A tyrosine on an exposed strand sits at the heart of this site, touched by both CDR2 and CDR3 of a nanobody. The target is a bacterial GIY-YIG nuclease family protein.

Target sequence: MYYVYILQRKRNSHFYIGYTNNLKKRVKQHQRKDQSRLIYYEAYLSEKIARIRERRLKHYGSAWRALRKRIGA

Starting nanobody: QVQLVESGGGVVQPGRSLRLSCAASGSVSSIGVMGWYRQAPGKQRELVASIIVDIDLTNYADSVKGRFTISRDNSKNTMYLQMNSLKPEDTAVYYCYANVRSTPNVVSLRRNAYWGQGTQVTVSS

Numbering is sequential along each chain and follows no antibody scheme. The tyrosine is target Y41. CDR3 pairs with its strand through backbone hydrogen bonds, while CDR2 also covers the target helix spanning L23 to Q31. All structures and outcomes here are computed predictions, untested by experiment. Each step alters the parent sequence, meaning the best design so far.

## Step 1: L57Q/V106W

Binder L57 in CDR2 lies against target K24, V27 and K28, and V106 in CDR3 against target Y40 and E42. After L57Q/V106W, predicted binding deteriorates sharply, and the parent sequence stays. No reliable pose emerges. Either the polar glutamine or the bulky tryptophan could be responsible.

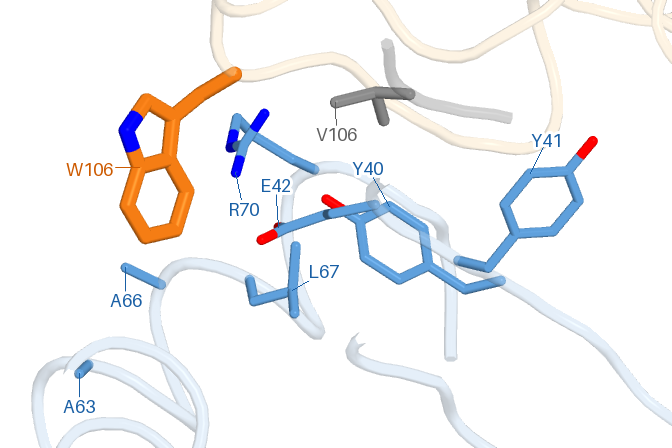
V106W overlaid on the parent pose, with the old side chain gray, the new one orange, and target residues including Y40 and E42 blue. Only one of the repeated predictions is pictured each time, with dashes for its possible hydrogen bonds; the text follows the consensus of the predictions, so the two can differ.

## Step 2: D54E/R110G

Binder D54 touches and hydrogen-bonds to target Y41. Binder R110 rests on target I39 and bonds to Q8 and the G72 backbone, close to the positively charged R37. Scoring D54E/R110G suggests much poorer binding, so the pair is dropped. The nanobody cannot be placed with confidence. Glycine removes a whole side chain and may loosen CDR3, though this step alone cannot assign blame.

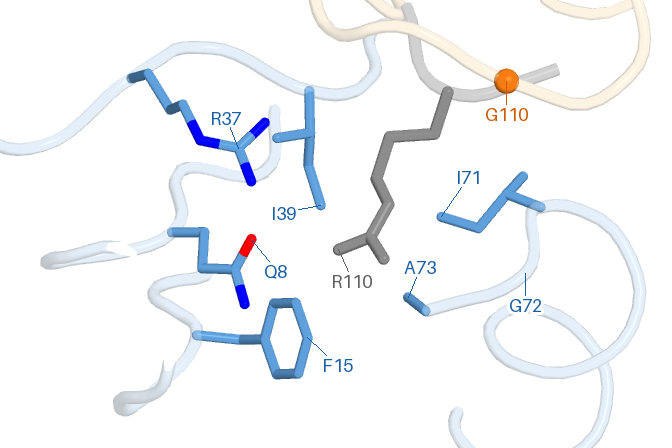
R110G overlaid on the parent pose, near target Q8, R37, I39 and G72.

## Step 3: D54E

Alone, D54E lengthens the acidic side chain facing target Y41 by one carbon. The modelled interaction is reinforced, and this becomes the parent sequence. E54 keeps its Y41 contacts and adds a hydrogen bond to target Y3, probably thanks to its longer reach. That points to R110G as the trouble in step 2.

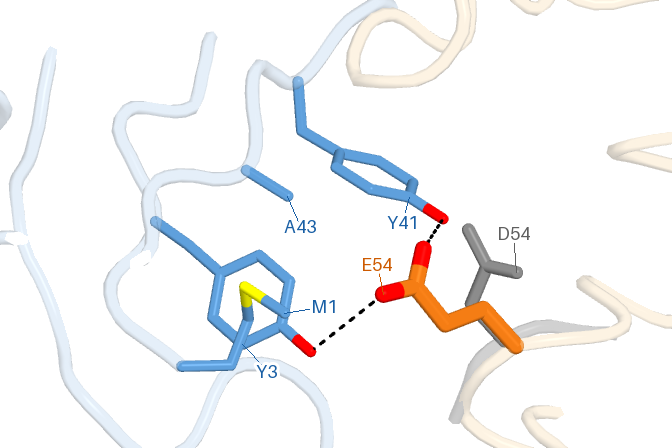
D54E beside target Y3 and Y41.

## Step 4: R110L/A113I

Binder R110 now touches target A73 as well as I39, while A113, also in CDR3, has no lasting contact. Swap in R110L/A113I and the nanobody ends up a stronger predicted binder, so both are kept. L110 gives up the arginine's hydrogen bonds but still covers I39 and A73, and I113 stays off the interface. Relief of repulsion from target R37 is a plausible reason, although neither substitution is tested alone.

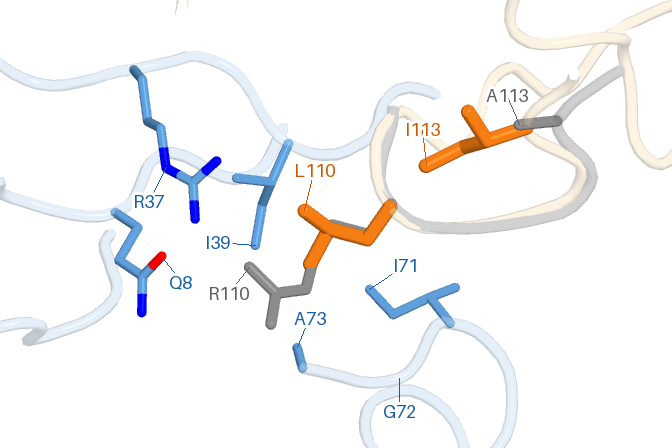
R110L/A113I with target R37, I39 and A73.

## Step 5: I52L

Binder I52 in CDR2 leans on target Y41. Predicted binding after I52L deteriorates greatly, and isoleucine stays. Leucine still meets Y41, while binder S108 loses a contact with target Y40. So small a change hardly explains the loss, but the position of the side chain's branch may matter for loop shape.

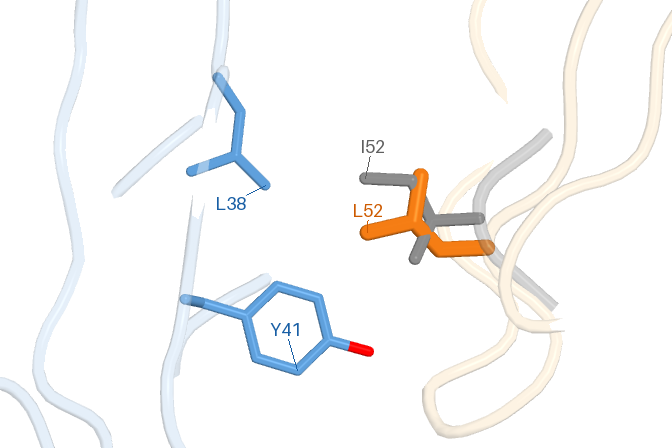
I52L near target L38 and Y41.

## Step 6: V53I

Binder V53 sits between two CDR2 residues that touch target Y41, but makes no steady contact itself. Scoring V53I suggests better binding, and it joins the parent sequence. I53 also stays clear of the target, yet the starting design's hydrogen bond from binder N59 to target Q31 reappears. The extra methyl group may help by supporting the loop.

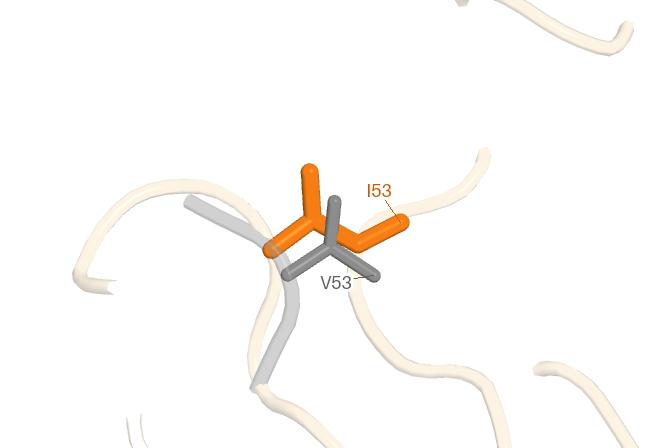
V53I, with no target residue near enough to draw.

## Step 7: N105G

Binder N105 in CDR3 touches target A43 and bonds to its backbone through both main chain and side chain. With N105G, the predicted interaction is undermined, and the parent sequence stands. Only the bond between backbones survives, so the lost side-chain contacts or added flexibility probably carry a cost.

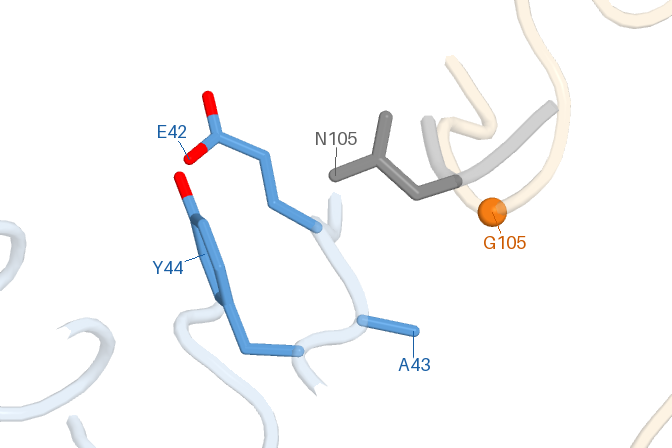
N105G beside target E42, A43 and Y44.

## Step 8: V107I/S108D

Binder V107 pairs with the backbone of target Y41 and nestles against it, while S108 touches target Y40. Swapping in V107I/S108D leaves a far weaker predicted binder, and neither is kept. These contacts all persist, and D108 also reaches target I71, so no lost contact explains the result. Crowding at 107 or a charge against nonpolar surface at 108 might.

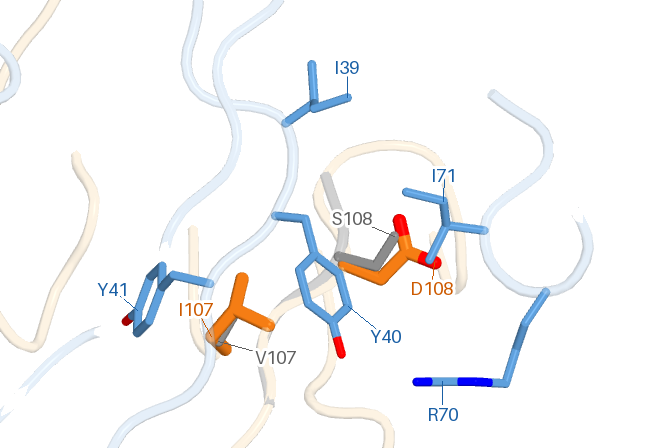
V107I/S108D with target Y40, Y41 and I71.

## Step 9: D56L/N105D

Binder D56 makes a backbone hydrogen bond with target K24, and N105 holds target A43. Computed binding after D56L/N105D falls steeply, and the pair is discarded. No dependable pose is found. Leucine removes a negative charge near K24 and aspartate adds one near target E42, either of which could hurt.

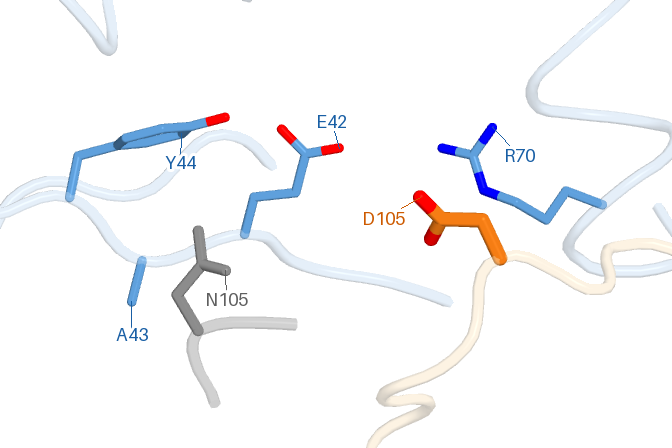
N105D overlaid on the parent pose, near target E42 and A43.

## Step 10: V106I/L110A

Binder V106 contacts target Y40 and E42, and L110 covers target I39 and A73. Evaluating V106I/L110A suggests far poorer binding, so the parent sequence remains. I106 keeps the same partners, whereas A110 only grazes I39 and I71. Lost nonpolar packing at 110 would agree with step 2, but V106I may contribute.

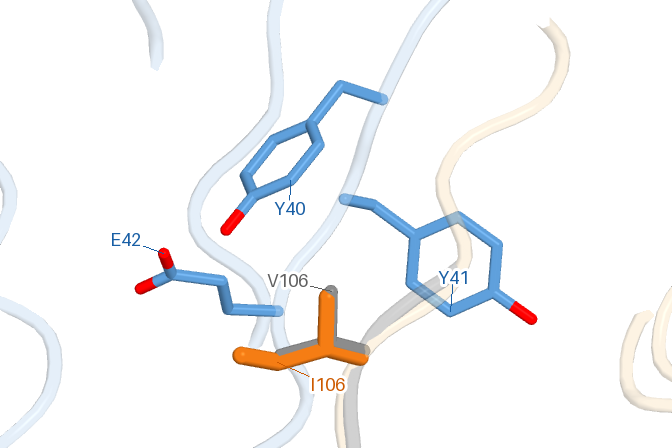
V106I against target Y40, Y41 and E42.

## Step 11: R111A

In the current parent sequence, R111 of CDR3 rests on target I71. R111A leaves the predicted interaction essentially undisturbed and is not carried forward. Alanine still touches I71, suggesting that the arginine's length and charge add little in this setting.

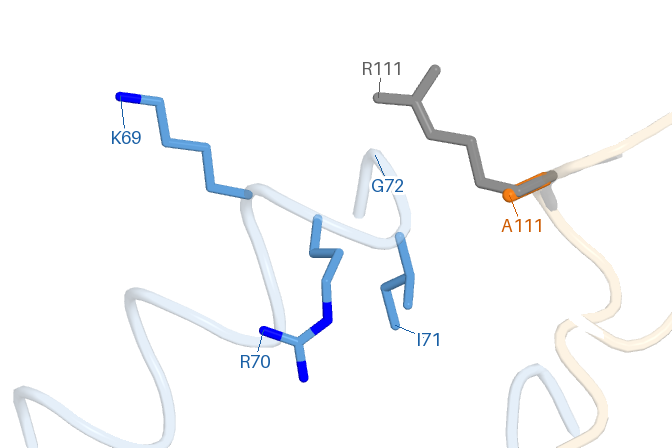
R111A near target K69, R70 and I71.

## Step 12: L57Q

Binder L57 lies across K24, V27 and K28 of the target helix. Swap in L57Q alone and the nanobody is expected to bind much more weakly, so leucine stays. Q57 only brushes the helix, and the hydrogen bonds from binder D56 to K24 and binder N59 to Q31 disappear. Valine and the lysines' carbon chains seem to form a patch that needs a nonpolar partner. This substitution could by itself account for step 1.

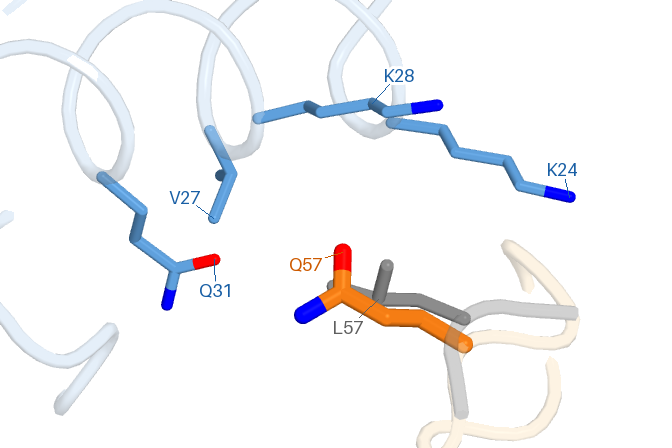
L57Q facing target K24, V27, K28 and Q31.

## Step 13: S102L/N105G

Binder S102 in CDR3 has no stable contact, while N105 engages target A43. Predicted binding after S102L/N105G improves, and both enter the parent sequence. L102 lightly touches target Y40 and I71, and G105 retains the backbone bond. Binder S108 trades Y40 for contact and a hydrogen bond with I71, L110 gains target G72, and L109 loses target L38.

Because N105G alone is unfavorable in the same parent, the gain appears to depend on S102L. Leucine may reseat the loop, perhaps helped by glycine's flexibility.

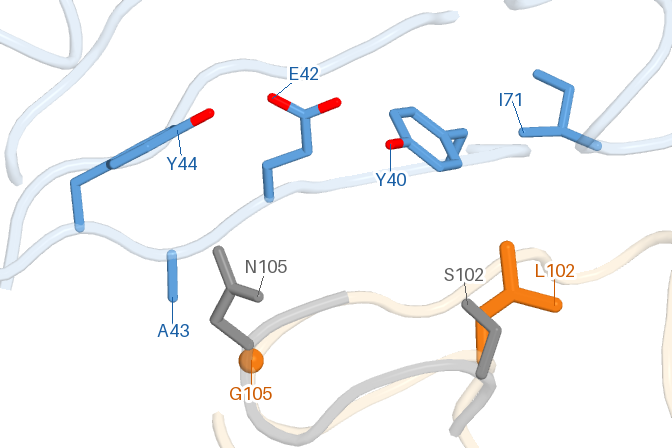
S102L/N105G with target Y40, A43 and I71.

## Step 14: L57E/L109N

Binder L57 covers the target helix around V27, and L109 touches target I39 and pairs with its backbone. Scores for L57E/L109N point to much poorer binding, and both leucines stay. The complex has no trustworthy pose. Both substitutions put polar groups at nonpolar contacts. Step 12 makes position 57 a suspect without clearing 109.

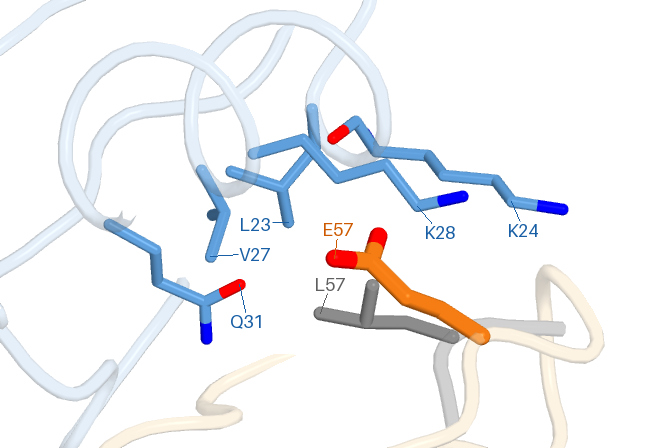
L57E overlaid on the parent pose, near target K24, V27 and K28.

## Step 15: L102V/R111K

Binder L102 skims target Y40 and I71, while R111 now bonds to the backbones of target K69 and R70 and touches I71 and G72. Due to L102V/R111K, the modelled interaction is undermined, and the pair is rejected. V102 has no steady contact, K111 keeps only I71, and binder S108 loses its hydrogen bond. Given the earlier tolerance of R111A, the shorter residue at 102 may matter more, but R111 now has more contacts to lose.

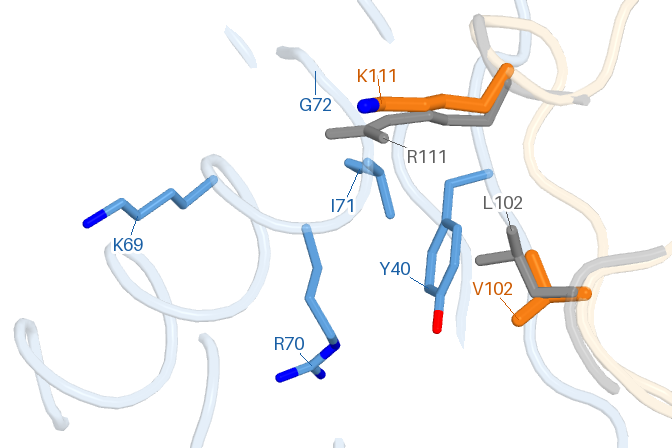
L102V/R111K with target Y40, K69, R70 and I71.

## Step 16: S108M/L109M

Binder S108 bonds to the backbone of target I71, and L109 pairs with target I39. Introduce S108M/L109M and the result is a far weaker predicted binder, so the parent sequence holds. No convincing pose is obtained. Methionine lacks serine's hydroxyl, and two long, flexible side chains may fit this stretch poorly.

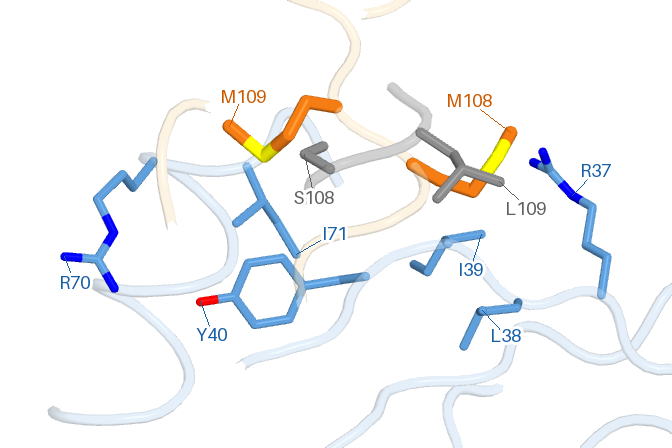
S108M/L109M overlaid on the parent pose, near target I39, Y40 and I71.

## Step 17: I55T

Binder I55 in CDR2 sits against target L23 and K24. Expected binding after I55T deteriorates, and isoleucine is retained. T55 reaches only L23, binder D56 loses its backbone bond and a salt bridge to K24, and E54 shifts its packing from target Y41 to Y3. The smaller, more polar threonine probably holds CDR2 less snugly against the helix.

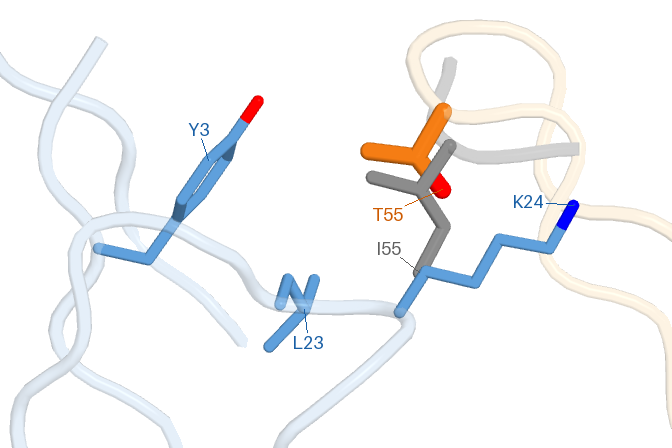
I55T near target Y3, L23 and K24.

## What the target wants

The best design comes from step 13 and carries V53I/D54E/S102L/N105G/R110L/A113I. It is predicted to bind far better than the starting nanobody, with a confidently modelled interface.

Final sequence: QVQLVESGGGVVQPGRSLRLSCAASGSVSSIGVMGWYRQAPGKQRELVASIIIEIDLTNYADSVKGRFTISRDNSKNTMYLQMNSLKPEDTAVYYCYANVRLTPGVVSLLRNIYWGQGTQVTVSS

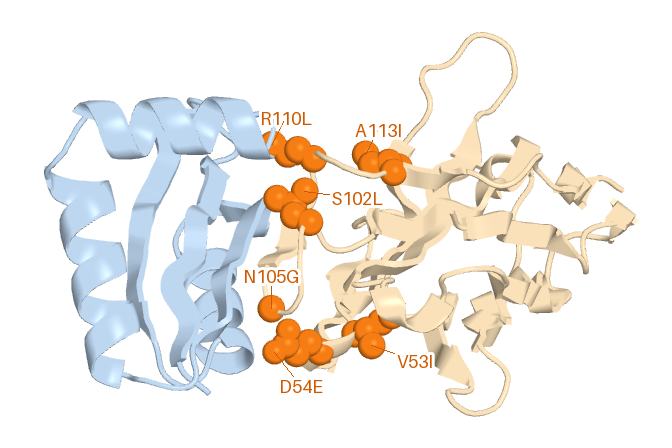
The final complex, with the target pale blue, the binder pale orange, and side chains that differ from the start as orange spheres.

The predictions favor a CDR3 whose backbone at 105, 107 and 109 pairs with target A43, Y41 and I39. Along it they favor keeping V106, V107, S108 and L109, although these are changed only in double substitutions. Leucine suits 110, offering nonpolar bulk to target I39 and A73 without a positive charge beside R37. Leucine at 102 is favored together with glycine at 105, while 111 tolerates alanine in the one background tried.

In CDR2, the predictions favor isoleucine at 52 against target Y41, glutamate at 54 to bridge Y3 and Y41, and a supporting isoleucine at 53. Nonpolar I55 and L57 cover the target helix, with D56 and N59 adding polar bonds to K24 and Q31.

They argue against polar residues at 55 or 57, leucine at 52, glycine at 105 on its own, and probably very small residues at 110 or added bulk or charge along the paired stretch of CDR3.